# Fitting a minibinder to the helical surface of NifW

A binding site that mixes oily and charged groups poses a chemical problem: the binder must cover nonpolar surface without stranding nearby charges away from water or a partner. This site on NifW, the nitrogenase-stabilizing/protective protein of Polaromonas naphthalenivorans, sets leucines and phenylalanines among lysines, arginines and exposed backbone. All structures and binding outcomes here come from computation, not experiment.

Target sequence: MENFLQQLKTLSSAEDFMQYFGVPFDQKVMNISRLHILKRFFQYLRQETPLAQTDELQMFTAYRALLTKAYGDFVTSTPAQEKVFKVFQDTDGKQHVTLDSLRASMPQRAAAA

Starting minibinder, 89 residues: MSEEEEERIIRRALRLIRELRDQGAVSDGDADAVLTLIYGVFEDGTLDEKALARAMRFSDRESENPLAVELLKLLDAVFISYDFAEDSQ

This is the structural model for those sequences.
């Protein structure tokens, strides 16, 4: 009989994790944010120190909750929203001509109403 | 992960990169980031954070391209392998 940890090692994609734990997901979100979601999920797993000593049902339930949380973190933070915020941050990128044109042409939000 | 599985991942990634390059959908820098991640994990057990960040931006940009999605699913496997090895220590 395979145990939970052995079954986890057969999973090879973000979709495999979502399907194994039964977490519903939007494929568009997954295609955009797959590596973000996986990175966040494993960060959450490392924060949950005692998982190695619980029974398999408790581990499954905990992993599902953390995977659901990690996925949800990126449903509302689409790359389009992050792209706008990144431009606003005025990073050291050398796209200043295009960025300056966008900033100069952006009306005040009250004026755009 | 076995060396045979690692070789299979590398071979498939190289084929997908070539097809994406033929489409004009992957730059040399994007391809370098993907390969850096794969070889770094398989050869050294390391995860290059700058390469990962670039792969994430590539995923965002090409999220509707089926070949790019396939390539990034291979990166899922590489990343998962890396994190399981780290958690086992």
């Amino acid at each position: 009989m395979e145990n939970f940890l052995q079954q986890l090692k057969t999973l090879s994609s973000a979709e495999d994790f979502m399907q194994y734990f039964g977490v519903p997901f939007d494929q568009k979100v997954m295609n955009i944010s797959r590596l973000h979601i996986l990175k966040r999920f494993f960060q959450y797993l490392r924060q949950e120190t005692p998982l190695a000593q619980t029974d398999e049902l408790q581990m499954f339930t905990a992993y599902r909750a953390l995977l659901t949380k990690a996925y949800g973190d990126f449903v509302t933070s689409t790359p389009a929203q992050e792209k706008v915020f990144k431009v606003f941050q005025d990073t050291d990128g050398k796209q200043h001509v295009t960025l300056d044109s966008l900033r100069a042409s952006m009306p005040q939000r009250a004026a755009a109403a | 992960m076995s060396e045979e599985e690692e070789e299979r991942i590398i071979r498939r990634a190289l084929r997908l990169i070539r097809e994406l390059r033929d489409q004009g959908a992957v730059s040399d820098g994007d391809a370098d980031a993907v390969l850096t991640l794969i070889y770094g994990v398989f050869e050294d057990g390391t995860l290059d954070e700058k390469a990962l960040a670039r792969a994430m931006r590539f995923s965002d940009r090409e999220s509707e391209n089926p070949l790019a999605v396939e390539l990034l699913k291979l990166l899922d496997a590489v990343f998962i392998s890396y994190d399981f090895a780290e958690d086992s220590q």

The binder's helix 3 and the loop after it lie along the target from Asn31 to Lys39. Its helix 4 covers target Phe17, Leu38 and Phe42 and meets the target loop at Ser12 and Ser13. Each design is compared with the parent, the best design so far, and all substitutions are in the binder.

## Helix 3 and its neighbors at the interface

We begin with M56I+S59G. In the parent, Met56 rests against target Leu35, His36 and Lys39, while Ser59 hydrogen-bonds to the target backbone at Asn31 and Ile32. Due to this pair, the predicted interaction is severely undermined.

Ile56 no longer reaches target Lys39, and Gly59 makes no lasting contact. Binder Glu49 loses its salt bridge to that lysine and binder Ser63 lets go of target Asn31, although binder Asp60 and Leu72 gain contacts. Glycine lacks serine's hydroxyl and favors helices poorly, while isoleucine is shorter and stiffer than methionine, so either could be responsible.

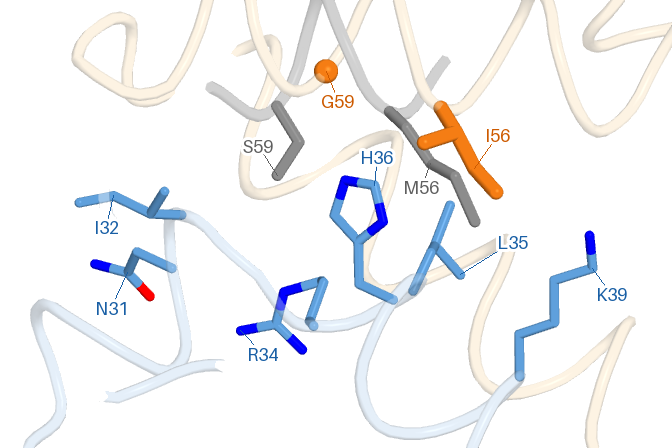
M56I+S59G near target Asn31, Ile32, Leu35, His36 and Lys39, with old side chains in gray, new ones in orange and target residues in blue. Only one of the repeated predictions is pictured each time, with dashes for its possible hydrogen bonds; the discussion ignores those that don't recur across predictions.

M56Q+F79M changes the same methionine along with binder Phe79, whose ring lies on target Leu38, Lys39 and Phe42. Checked in silico, the pair looks like a slight downgrade.

Gln56 touches target His36 and hydrogen-bonds to the backbone there and at Ile32. Met79 meets target Leu35 and Lys39 but leaves Leu38 and Phe42. The new polar contacts, including a salt bridge from binder Asp87 to target Arg46, may partly repay the lost packing.

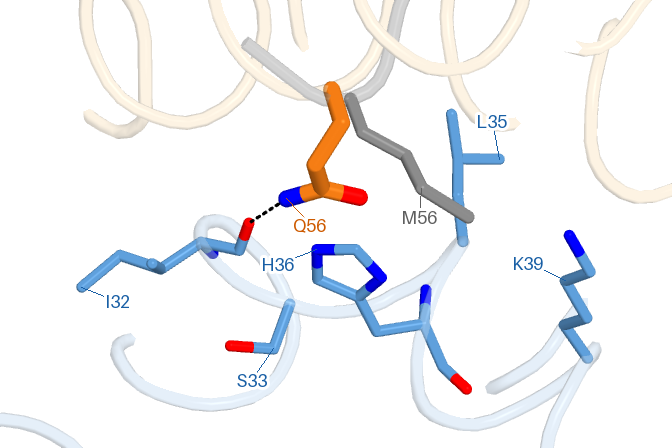
M56Q beside target Ile32, Leu35, His36 and Lys39.

S63P alters the binder's loop, where Ser63 touches target Asn31 and Ile32 and hydrogen-bonds to the former through its own backbone. Following S63P, the modelled complex shows impaired binding.

Proline keeps those contacts, and binder Asp87 again pairs with target Arg46, but binder Ser59 loses its hydrogen bond to target Asn31. Proline's rigid ring may disturb the end of helix 3.

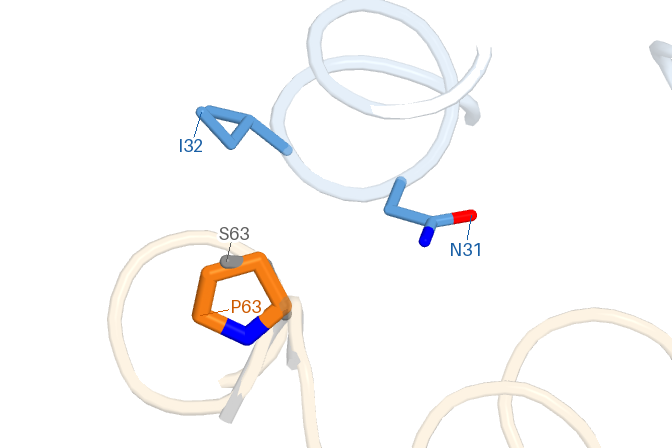
S63P beside target Asn31 and Ile32.

## Polar positions around the rim

K73W+D83Y puts aromatic residues on helix 4. Lys73 only grazes target Ser12, Glu15 and Arg34, while Asp83 touches target Phe42 and forms a salt bridge with Arg46. Predicted affinity following the pair turns out essentially unchanged.

Trp73 lies against target Ser13 and Arg34, and Tyr83 against target Phe42 and Arg46. The salt bridge disappears, as does the backbone hydrogen bond of binder Ser63, so gains and losses may cancel.

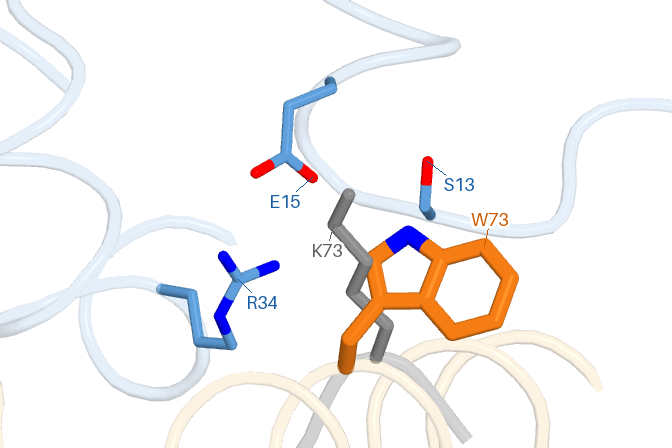
K73W beside target Ser13, Glu15 and Arg34.

S63Y returns to the loop serine that sits on target Asn31 and Ile32. When it is introduced into the parent, computed binding holds steady.

The tyrosine touches both residues without the backbone hydrogen bond, and binder Phe79 slips off target Phe42. The larger ring finds no new partner, which may be why it brings no benefit.

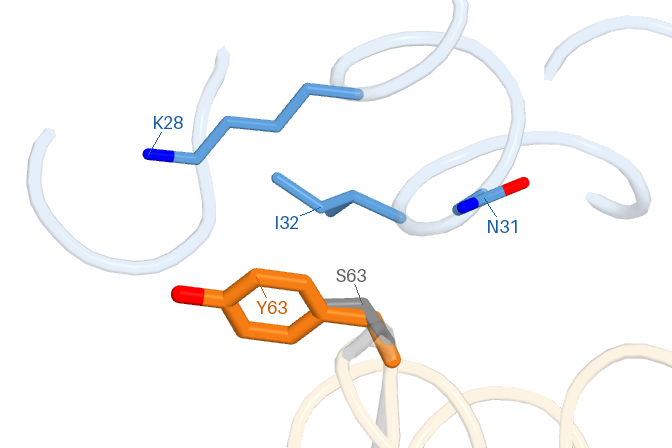
S63Y beside target Lys28, Asn31 and Ile32.

D60F replaces a helix 3 aspartate that just brushes target Ile32. This variant is expected to keep roughly the parent's affinity.

Phe60 settles against target Ile32 and Ala80, while binder Met56 loses touch with target Lys39. One contact seems to be traded for another, and the starting design remains the parent.

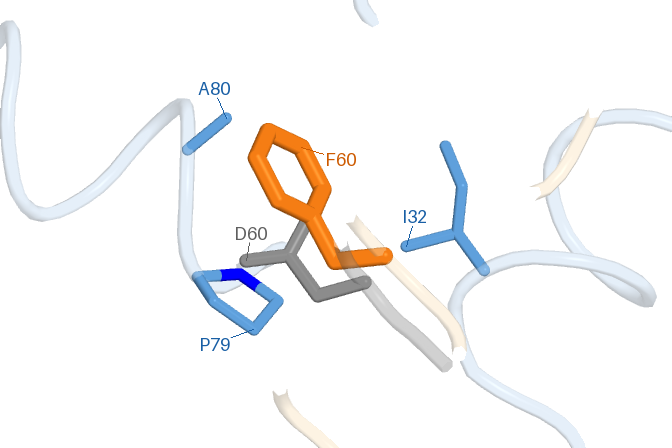
D60F beside target Ile32, Pro79 and Ala80.

## Helix 4 and the patch around target Phe42

F84L shrinks a side chain that contacts target Leu8, Lys9, Phe17 and Phe42. Due to F84L, the predicted interaction is slightly reinforced, and this design becomes the parent.

Leu84 retains target Leu8 and Phe42 and adds no partner. The contacts do not explain the gain, though leucine may fit the space more easily.

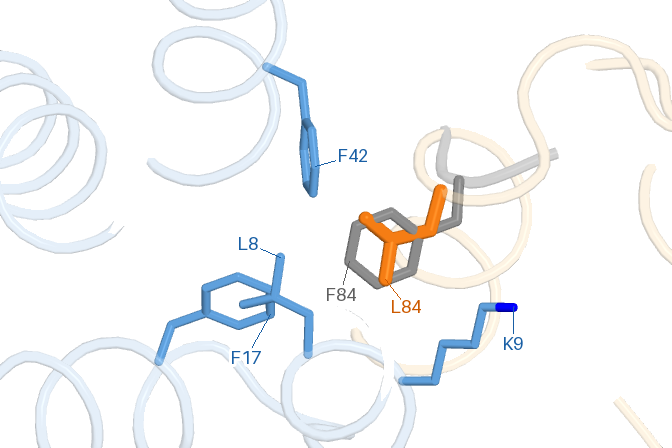
F84L among target Leu8, Lys9, Phe17 and Phe42.

A55V+D83N enlarges Ala55, which scarcely reaches target Leu35, and neutralizes Asp83, the partner of target Phe42 and Arg46. Checked in silico, the combination looks like a wash.

Val55 remains marginal, and Asn83 stays on target Phe42 while exchanging the salt bridge for a hydrogen bond to Arg46. Binder Glu7 gains a salt bridge to target Arg109, but helix 3 loses both the Glu49 salt bridge and the Ser59 hydrogen bonds. The pair is not kept.

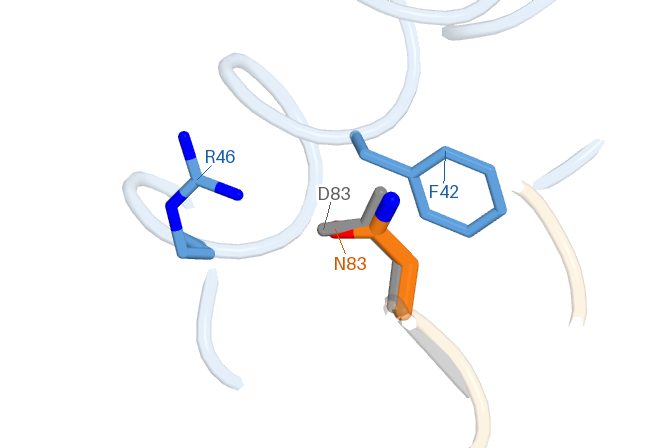
D83N beside target Phe42 and Arg46, with the old binder superimposed on the new pose.

The next design makes D83N alone, again replacing the aspartate that meets target Phe42 and Arg46. Following this substitution, the modelled complex shows improved binding, and D83N joins F84L in the parent.

Asn83 packs and hydrogen-bonds as in the previous design, now with no losses elsewhere. A neutral amide may cost less than a carboxylate to strip of water beside an aromatic ring. The comparison also suggests that A55V cancels this benefit, a reminder that a neutral pair can hide opposing effects.

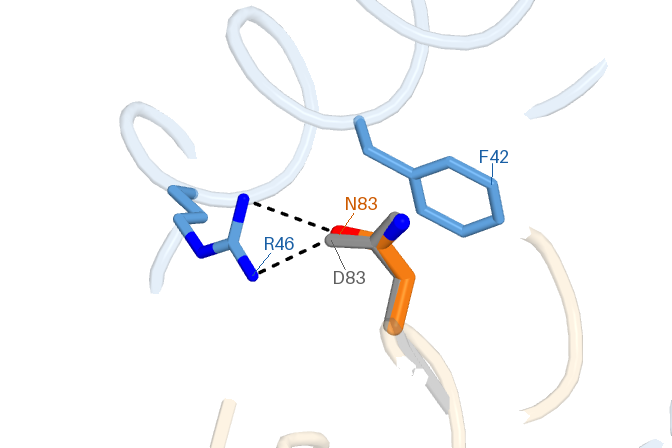
D83N with target Phe42 and Arg46, the old binder overlaid on the new pose.

E7K+D87M replaces Glu7 in helix 1 and Asp87 in helix 4, neither of which has a consistent target contact in the parent. Predicted affinity following the pair turns out higher, and both substitutions are carried forward.

Met87 lies against target Phe42, Leu45 and Tyr63, whereas Lys7 finds no steady partner. Extended nonpolar coverage is a plausible reason, but the pair also makes the binder less negative, and neither substitution is tested alone.

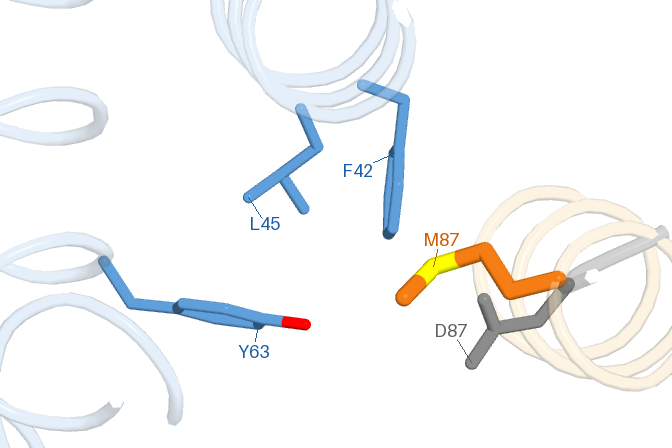
D87M beside target Phe42, Leu45 and Tyr63.

## Across helices 3 and 4

A55I+L84F enlarges the alanine near target Leu35 and restores phenylalanine in place of Leu84, which in this parent touches target Leu8, Lys9 and Phe42. When both are introduced, predicted binding holds about steady, and the parent stays.

Phe84 contacts target Leu8, Phe17 and Phe42, and binder Ile80 also reaches the last of these. Ile55 still hardly meets the target, while binder Leu52 leaves target Lys39 and binder Ser59 loses its hydrogen bonds. Those bonds also vanish with Val55, hinting that β-branching here shifts helix 3.

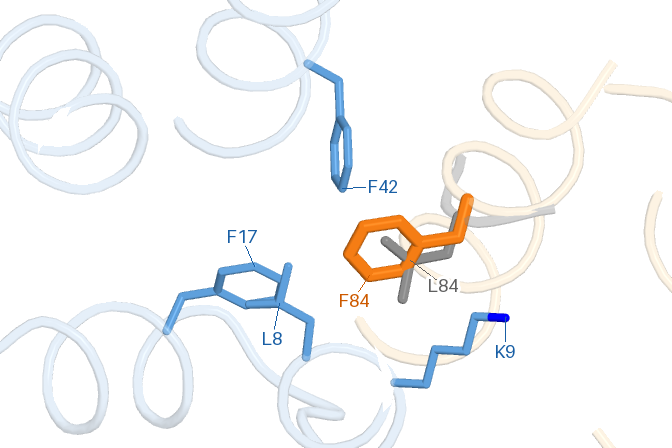
L84F among target Leu8, Lys9, Phe17 and Phe42.

M56F+N83D replaces the methionine lying on target Leu35, His36 and Lys39, and the asparagine that meets target Phe42 and Arg46. This variant is predicted to lose a great deal of affinity.

Phe56 keeps methionine's partners and adds target Phe88, Asp83 regains its salt bridge, and binder Asp60 engages target His36 and Lys86. However, the binder's Glu49 salt bridge and Ser59 hydrogen bonds are lost. Undoing D83N probably costs something, and the rigid ring may also displace helix 3.

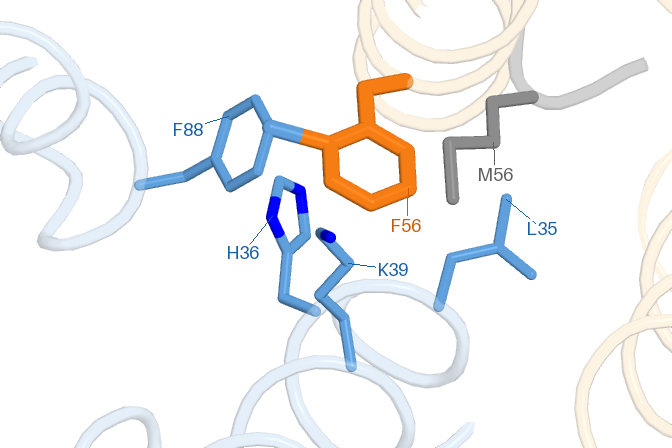
M56F beside target Leu35, His36, Lys39 and Phe88.

A77H changes an alanine that touches target Ser12 and shares a backbone-to-backbone hydrogen bond with it. With A77H, the predicted interaction is essentially undisturbed.

His77 preserves both contacts, although binder Asn83 loses its hydrogen bond to target Arg46. A main-chain bond plausibly depends little on the side chain. The parent keeps alanine.

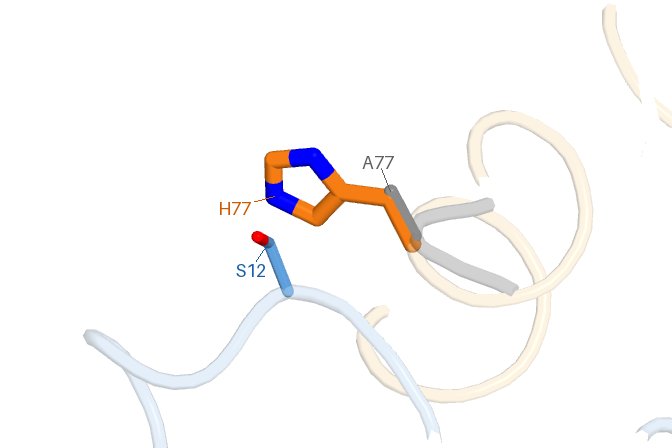
A77H beside target Ser12.

A55Y+F79D puts a ring on the alanine skirting target Leu35, and a charge in place of the phenylalanine covering target Leu38, Lys39 and Phe42. Checked in silico, this looks like a downgrade.

Tyr55 now rests on target Leu35, but Asp79 makes only glancing contacts. Packing nearby rearranges, with binder Leu52 taking over target Leu35 and His36 from binder Met56. A short carboxylate is probably a poor cover for nonpolar surface, though the tyrosine may share the blame.

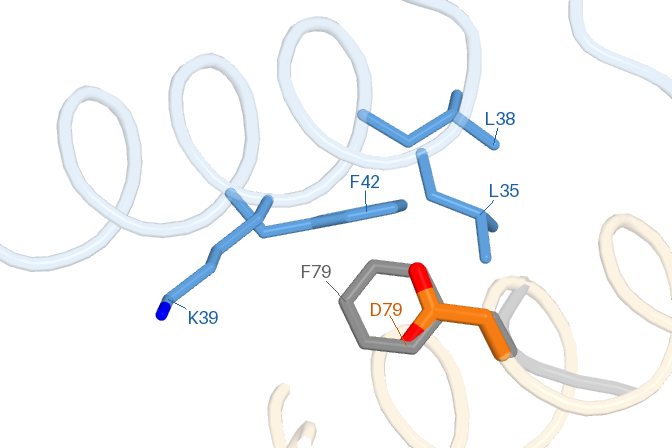
F79D beside target Leu35, Leu38, Lys39 and Phe42.

## The loop beside target Asn31 and Ile32

S63Q lengthens the loop residue that contacts target Asn31 and Ile32. Following S63Q, the modelled complex probably shows impaired binding.

Gln63 keeps both partners and adds target Phe88, while binder Arg61 meets the like-charged target Lys94. Binder Leu52 and Met56 leave target Lys39, and binder Ser59 loses its bond to target Ile32. The new loop contacts may come at the expense of helix 3.

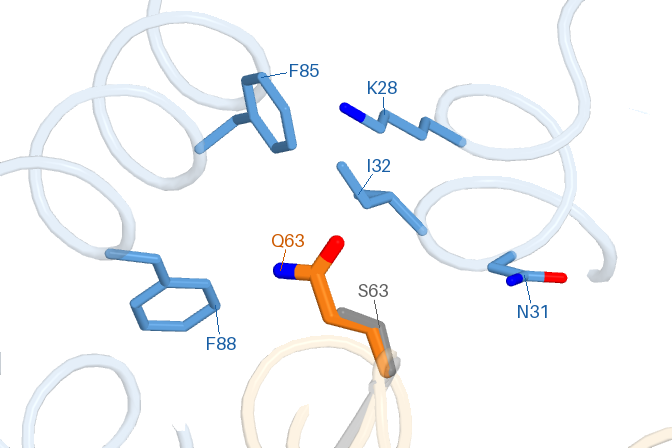
S63Q near target Asn31, Ile32, Phe85 and Phe88, with the old binder superimposed on the new pose.

## The whole interface

The best design of the series carries E7K+D83N+F84L+D87M. It is predicted to bind far better than the start, and its interface is modelled with confidence.

Its sequence: MSEEEEKRIIRRALRLIRELRDQGAVSDGDADAVLTLIYGVFEDGTLDEKALARAMRFSDRESENPLAVELLKLLDAVFISYNLAEMSQ

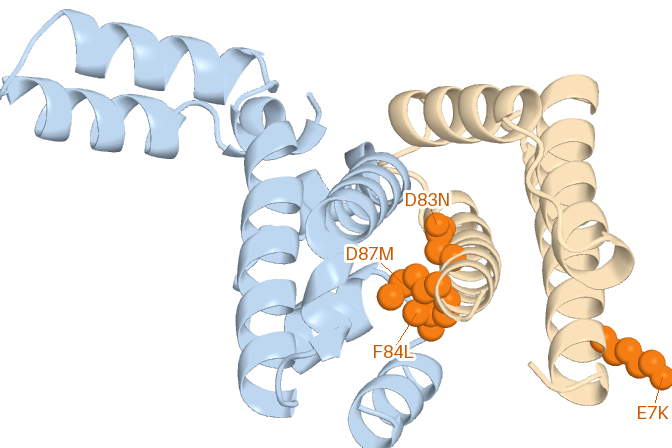
The final complex, with the target in pale blue, the binder in pale orange and side chains that differ from the start as orange spheres.

On binder helix 4, the predictions favor a nonpolar face of Phe79, Ile80, Leu84 and Met87 over the patch around target Leu38 and Phe42. Leucine's advantage at 84 is slight, and Met87 is supported only together with Lys7. At 83, a neutral amide is preferred to aspartate despite the neighboring target arginine. Binder Asp76, never varied, pairs with target Arg34, and the backbone at binder position 77 bonds to target Ser12.

On helix 3, they favor flexible, nonpolar Met56, with Ser59 bonded to the target backbone and Glu49 and Leu52 meeting target Lys39. Added bulk at binder positions 55, 60, 63, 73 and 77 shows no predicted benefit, and proline, and probably glutamine, are best avoided at 63. On the evidence of paired substitutions, the predictions also disfavor β-branched or aromatic residues at 56, glycine at 59 and a carboxylate at 79.